The surface that this minibinder covered lay across a helix, a strand and the neighboring loops of a KTSC domain-containing protein from Granulicatella. It offered a patch of leucine, isoleucine and phenylalanine side chains, bordered by charged and polar residues.

Target sequence: MYAMNRQLKSLKLFIEIIEKGHSIEFEFNGNLYRFSHINDEYVLINYTTKNELHFKTIEEVMEAESNGLNFQKIWKKLKILSIR

Starting binder, 63 residues: MPRLSPEDDRLLIKFLEYRLFADEDSPPPSRVFTPEEIARLREILKRRYGDPKAFDEFLRARQ

Every statement about binding here came from a computed assessment of a predicted structure, and neither structures nor outcomes were measured.

The binder's first helix supplied most of the starting interface. Leu20 lay against target Leu8, Leu13, Phe14, Ile17 and Ile83, while Phe21 met target Met4, Arg6, Gln7, Leu8 and Ile80. Glu17 formed a salt bridge with target Arg6, and Tyr49, on the second helix, hydrogen-bonded to target His22. Residues belong to the binder unless marked as the target's, and the baseline means the best design at the time of each trial.

## Trial 1

With p.Lys14Arg + p.Asp25Asn + p.Leu45Phe, predicted binding was essentially unchanged. Arg14 reached target Met1, loop residue 25 lost a glancing contact with target Tyr2, and position 45 stayed off the interface. New contacts elsewhere brought no net benefit, and the starting design remained the baseline.

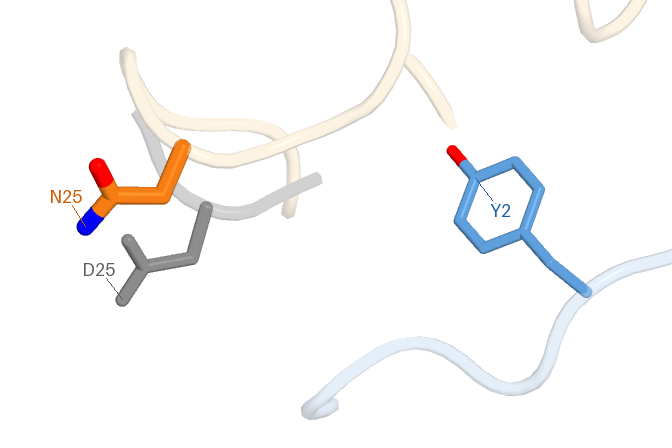
The p.Asp25Asn edit near target Tyr2, with the old side chain gray, the new one orange and the target blue. The close-ups each come from a single predicted structure, whose polar contacts are dashed; the text counts only contacts that most of the models share.

## Trial 2

The edits p.Ile13Gln + p.Leu20Gln + p.Phe21Val gave a far poorer predicted binder, with no reliable placement on the target. Ile13 had rested on target Ile83, and Leu20 and Phe21 had covered the hydrophobic patch. Two polar glutamines and a short valine probably covered this surface badly.

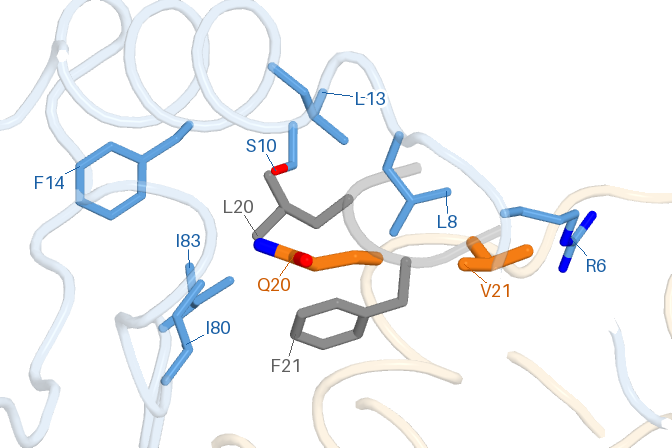
The p.Leu20Gln + p.Phe21Val edits among target residues including Leu8, Leu13, Phe14 and Ile80.

## Trial 3

After p.Ala22Glu + p.Ala54Asp + p.Phe58Asp, the design was predicted to bind much worse, and its pose became uncertain. Loop residue Ala22 had only grazed target Met4 and Lys9, and the two third-helix residues had no steady target contact, so the contacts did not explain the loss.

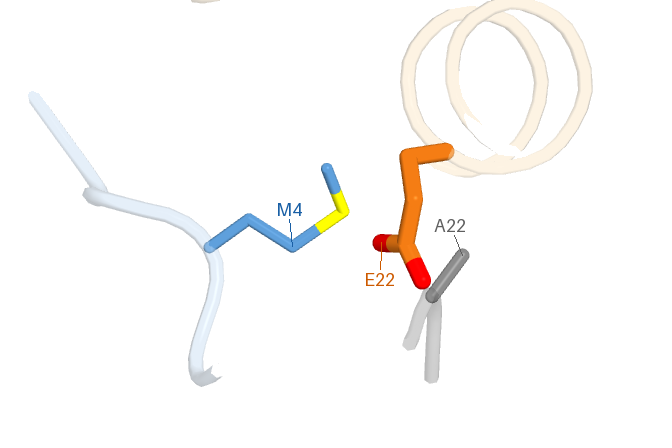
The p.Ala22Glu edit near target Met4, overlaid on the baseline pose.

## Trial 4

The combination p.Ile44Val + p.Lys53Ser + p.Asp56Glu was favored by the calculation and became the baseline. None of these helical positions touched the target steadily, before or after. Elsewhere, Arg48 gained a hydrogen bond to the backbone of target Lys20, Tyr49 settled against target His22, and Val32 met target Tyr2. The benefit may have come indirectly, through the seating of the second helix.

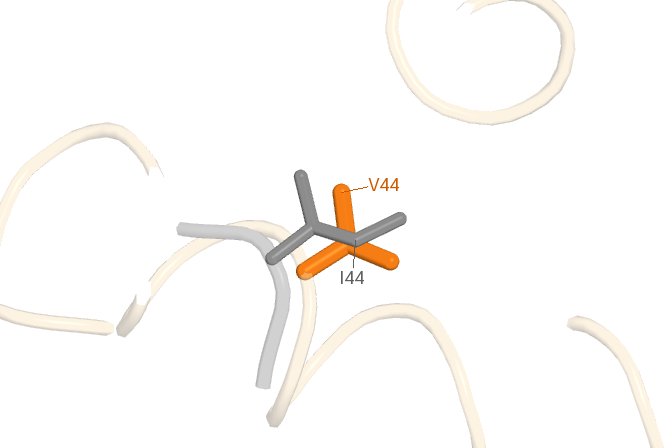
The p.Ile44Val edit, with no target residue close enough to draw.

## Trial 5

Adding p.Ala22Glu + p.Ala54Asp produced a better predicted binder, and both edits were kept. Ile13 gained contact with target Arg84, and Phe55 with target Lys20. However, Glu22 only brushed target Lys9, and Asp54 approached the like-charged target Glu16. Arg19 also lost its salt bridge to that glutamate, and Leu20 and Phe21 lost backbone hydrogen bonds to target Lys9.

These contacts did not readily explain the gain. The same pair had been disfavored in trial 3, alongside p.Phe58Asp and on an earlier baseline, so context mattered.

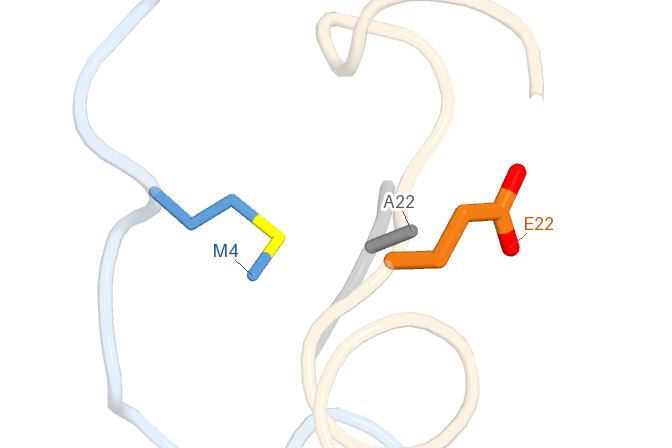
The p.Ala22Glu edit beside target Met4.

## Trial 6

With p.Arg3Pro + p.Arg48Glu + p.Ser53Lys, the modelled interface deteriorated sharply, leaving no dependable pose. Only Arg48 had held a steady contact, its hydrogen bond to the backbone of target Lys20. Glutamate cannot donate such a bond, which may have contributed.

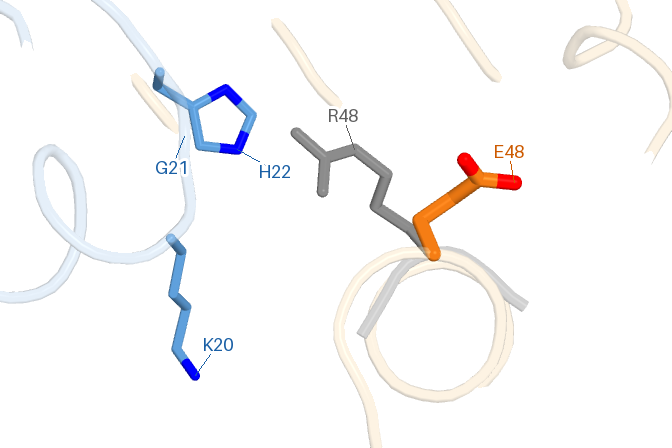
The p.Arg48Glu edit near target Lys20, Gly21 and His22, overlaid on the baseline pose.

## Trial 7

The variant p.Arg19Val + p.Phe21Gln + p.Val32Ile was expected to be a far weaker binder and could not be placed reliably. Arg19 had leaned on target Leu13, and Phe21 on target Arg6, Gln7, Leu8 and Ile80, while Val32 had no steady partner. Exchanging the aromatic ring for a polar amide was a plausible cause.

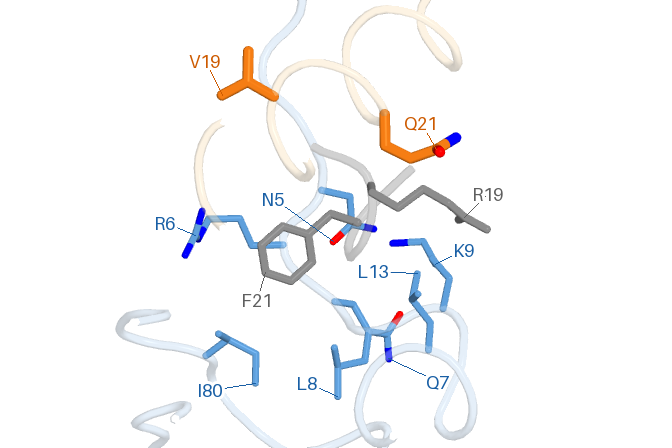
The p.Arg19Val + p.Phe21Gln edits on the baseline pose, near target residues including Leu8, Leu13 and Ile80.

## Trial 8

The set p.Glu22Ala + p.Val44Ile + p.Phe58Met was strongly disfavored, and no clear binding mode emerged. It reversed two retained edits, yet the only contact at stake was Glu22's faint one with target Lys9, too little to explain the result.

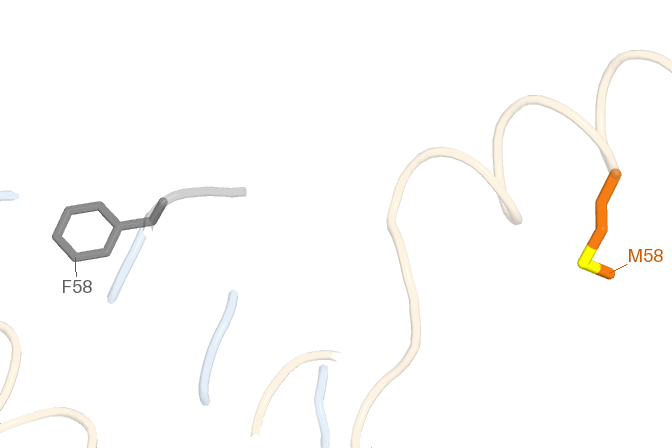
The p.Phe58Met edit on the baseline pose, with no target residue nearby.

## Trial 9

Introducing p.Ile13Phe + p.Leu16Ile + p.Leu20Pro made a much poorer predicted binder, without a settled pose. Ile13 had contacted target Ile83 and Arg84, Leu16 target His22 and Ile83, and Leu20 the hydrophobic patch. Proline lacks the backbone hydrogen used in helical bonding and may have distorted the first helix, while the other edits reshaped its binding face.

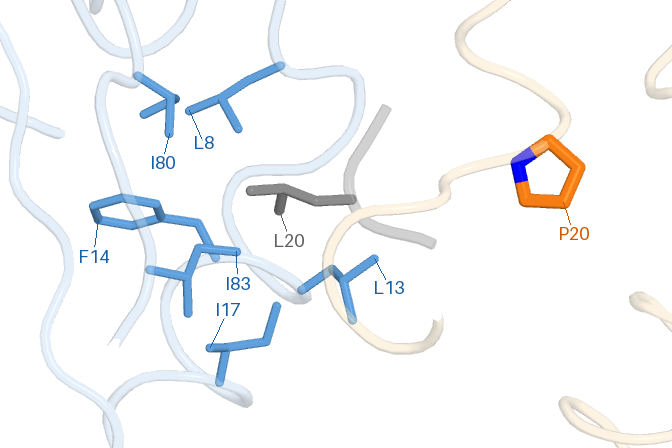
The p.Leu20Pro edit on the baseline pose, facing target residues including Leu8, Leu13, Phe14 and Ile17.

## Trial 10

A design carrying p.Leu12Tyr + p.Glu22Asp + p.Tyr49Ala was predicted to bind far worse, and its position was unresolved. Leu12 and Glu22 had been marginal contacts, but Tyr49 had lain against target Lys20 and His22 and hydrogen-bonded to the histidine. Alanine offers neither ring nor hydroxyl, a likely part of the loss.

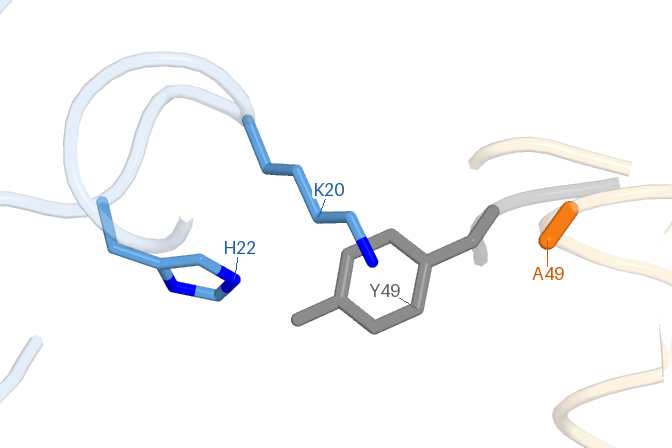
The p.Tyr49Ala edit beside target Lys20 and His22.

## Trial 11

With p.Leu45Phe + p.Pro52Ser + p.Phe58Asp, the modelled interface improved, and this design became the baseline. No edited position contacted the target steadily. Asp54, however, left the like-charged target Glu16 and formed a salt bridge with target Lys20, which Phe55 no longer touched. Trading repulsion for attraction probably helped. Phe45 and Asp58 had appeared separately in trials 1 and 3 without a gain, so the credit belonged to the combination on this baseline.

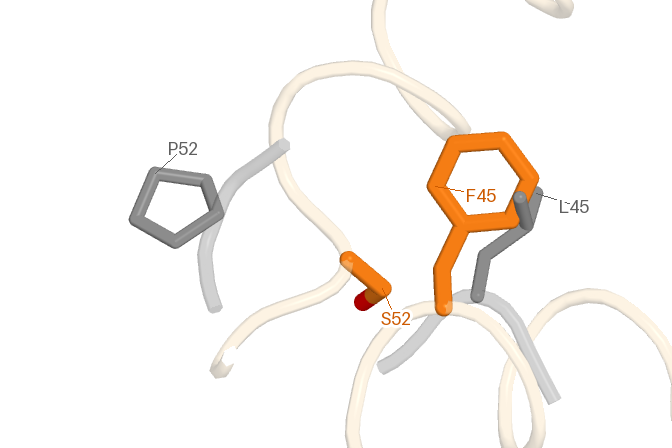
The p.Leu45Phe + p.Pro52Ser edits, with no target residue within drawing range.

## Trial 12

The edits p.Glu17Leu + p.Phe21Met + p.Arg48Glu were heavily disfavored and left no trustworthy pose. Leucine could not keep Glu17's salt bridge to target Arg6, methionine lacked the ring that had met target Arg6, Gln7 and Ile80, and glutamate could not replace Arg48's bond to the target backbone. Any of these could have mattered.

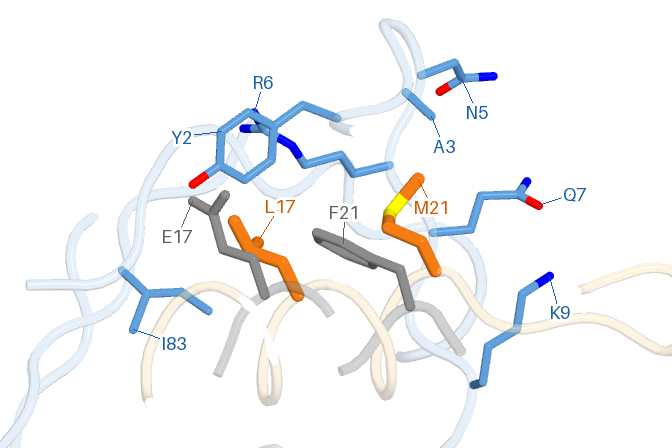
The p.Glu17Leu + p.Phe21Met edits near target residues including Arg6, Gln7 and Ile83.

## Trial 13

The variant p.Ile13Gln + p.Phe21Tyr + p.Glu22Ser was expected to be a weaker binder. Gln13 touched target Ser82 in place of Ile83 and Arg84, and Ser22 still only skimmed target Lys9. Tyr21 exchanged target Arg6 for Leu8 and hydrogen-bonded to the backbone of target Ile80. Asp23 gained a salt bridge to target Lys9, but Leu20 lost target Leu8. The new polar bonds apparently did not repay the altered hydrophobic packing.

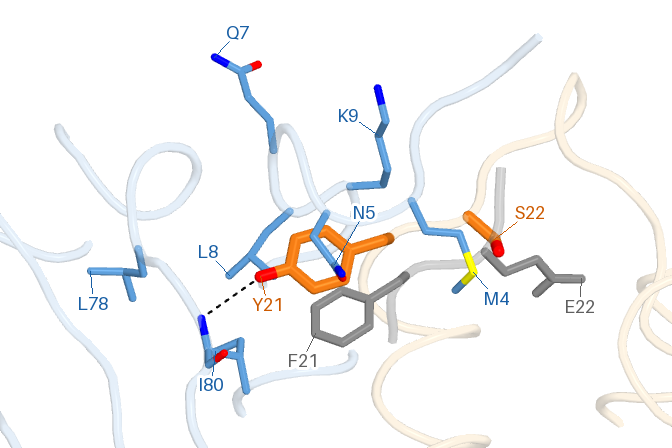
The p.Phe21Tyr + p.Glu22Ser edits near target residues including Gln7, Leu8, Lys9 and Ile80.

## Trial 14

Combining p.Glu17Pro + p.Arg48Ser + p.Tyr49Arg gave a far poorer predicted binder that could not be positioned with confidence. Proline removed the salt bridge to target Arg6 and may have strained the first helix. The other edits replaced both second-helix residues that had held target Lys20 and His22.

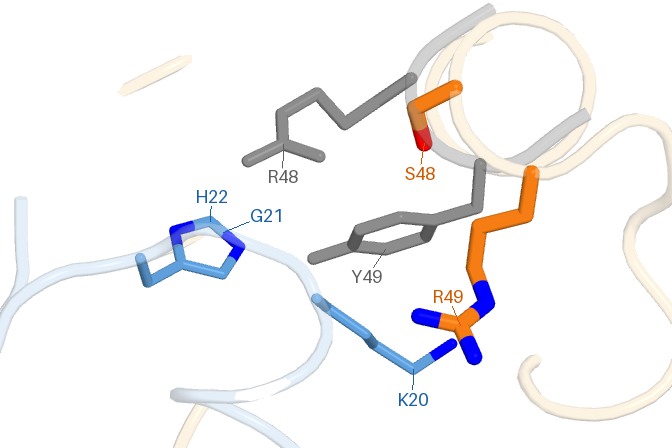
The p.Arg48Ser + p.Tyr49Arg edits on the baseline pose, beside target Lys20, Gly21 and His22.

## Trial 15

Under p.Pro27Gly + p.Val32Arg + p.Ser52Tyr, the modelled interface deteriorated greatly. Of these loop residues, only the new Tyr52 reached the target, grazing its Lys20. Phe55 regained that lysine, and Asp23 lost target Lys9. Such small changes left the result unexplained, although glycine may have loosened its loop.

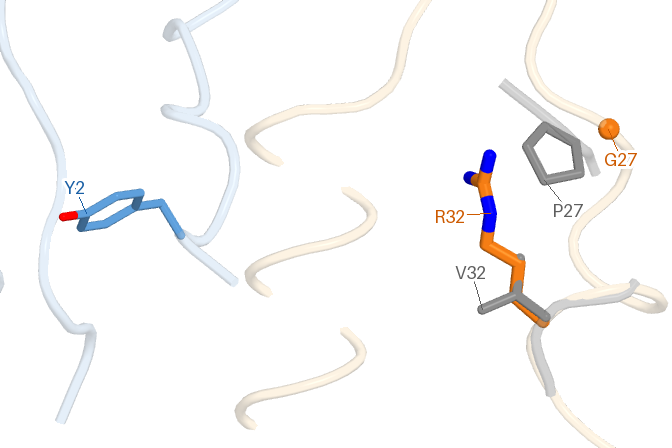
The p.Pro27Gly + p.Val32Arg edits with target Tyr2.

## Trial 16

The pair p.Leu12Asn + p.Leu20Trp was predicted to bind much worse, with no convincing pose. Leu12 had scarcely reached target His22, whereas Leu20 had fitted among target Leu8, Leu13, Phe14 and Ile17. Tryptophan, though hydrophobic, was probably too bulky for that space.

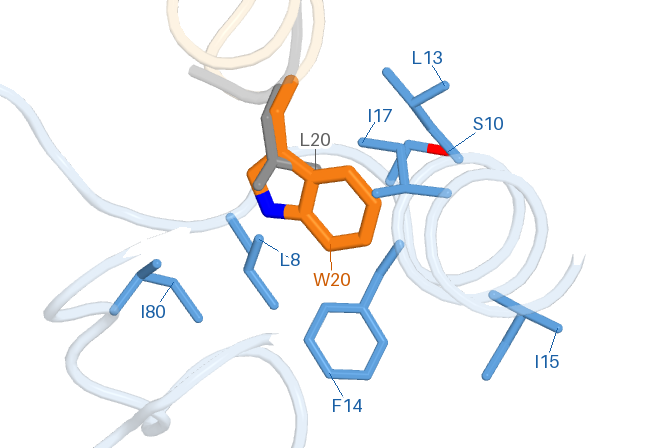
The p.Leu20Trp edit on the baseline pose, among target residues including Leu8, Leu13, Phe14 and Ile17.

## Trial 17

For p.Phe15Trp + p.Asp25Asn + p.Phe55Leu, the calculation indicated a far weaker binder of uncertain placement. None of the original residues had a steady target contact to account for this. The two helical phenylalanines may instead have supported the binder's fold.

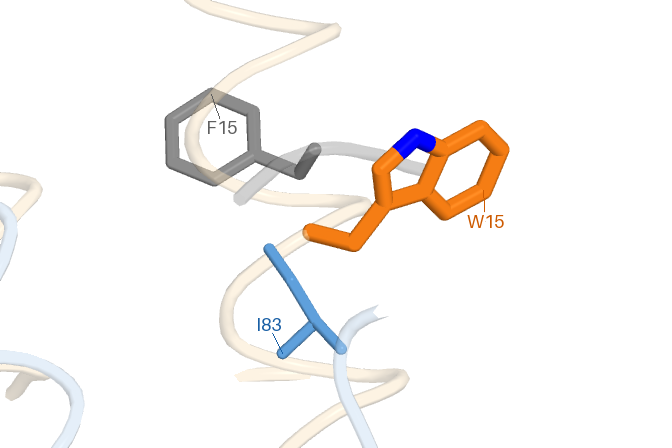
The p.Phe15Trp edit with target Ile83, overlaid on the baseline pose.

## Trial 18

The set p.Arg19Glu + p.Asp23Asn + p.Asp54Asn was strongly disfavored by the calculation. Position 19 traded packing against target Leu13 for a backbone hydrogen bond to target Lys9, Asn23 left that lysine, and neutral Asn54 lost the salt bridge to target Lys20. Arg62 also came near the like-charged target Lys9. Poorer charge pairing may have outweighed the added backbone bonds.

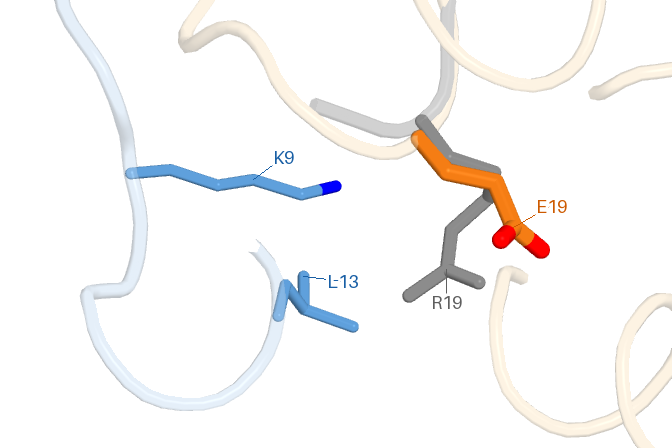
The p.Arg19Glu edit beside target Lys9 and Leu13.

## Trial 19

With p.Val44Ile + p.Lys46Ile, the design was a much poorer predicted binder. Neither second-helix position touched the target steadily. Leu12 gained packing against target His22 and Leu20 a backbone bond to target Lys9, but Arg48 lost its bond to target Lys20, suggesting an unfavorable shift of the second helix.

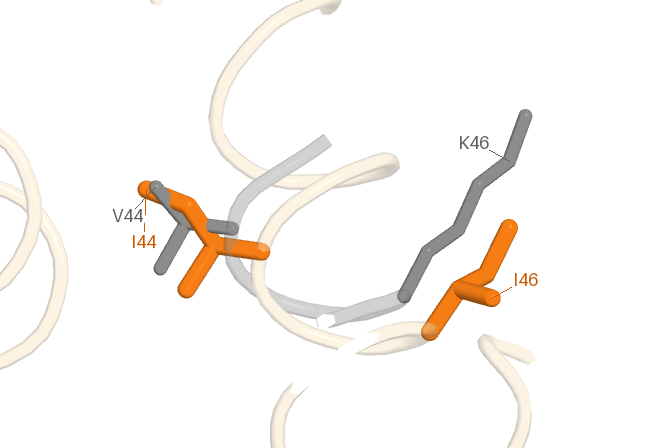
The p.Val44Ile + p.Lys46Ile edits, with no target residue close enough to show.

## The resulting design

The design from trial 11 was the best overall, with a confidently modelled interface and far better predicted binding than the start. It carried p.Ala22Glu + p.Ile44Val + p.Leu45Phe + p.Pro52Ser + p.Lys53Ser + p.Ala54Asp + p.Asp56Glu + p.Phe58Asp. Of these residues, only Asp54 contacted the target steadily.

Final sequence: MPRLSPEDDRLLIKFLEYRLFEDEDSPPPSRVFTPEEIARLREVFKRRYGDSSDFEEDLRARQ

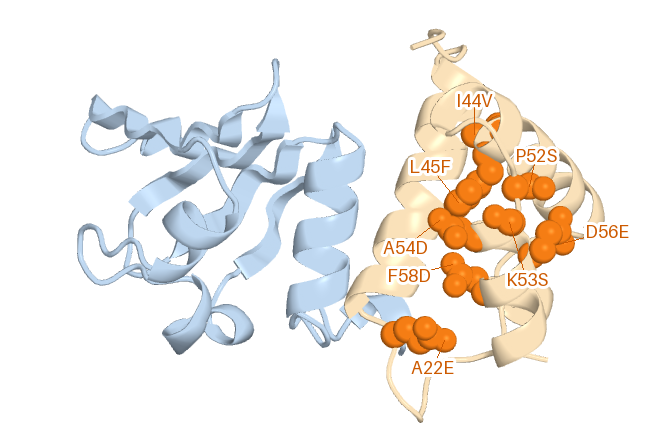
The final complex, with the target pale blue, the binder pale orange and side chains that differ from the start as orange spheres.

The predictions favored a first helix with medium-sized aliphatic side chains: Ile13 and Leu16 against target Ile83, and Leu20 among target Leu8, Leu13, Phe14 and Ile17. Beside them, aromatic Phe21 covered target Arg6, Gln7 and Ile80, while Arg19 and Asp23 rested on target Leu13 and Lys9, respectively. Around the rim, the preferred design paired acidic Glu17 and Asp54 with target Arg6 and Lys20, offered Arg48 as a hydrogen-bond donor to the target backbone, and bonded Tyr49 to target His22.

The calculation disfavored combinations that put proline in the first helix, polar or oversized residues at 13 or 20, nonaromatic residues at 21 or 49, or replacements at Arg48. Because edits always came in groups, these preferences remained inferences. Positions away from the interface accompanied both gains and large losses in predicted binding, so they needed the same care as the contacts themselves.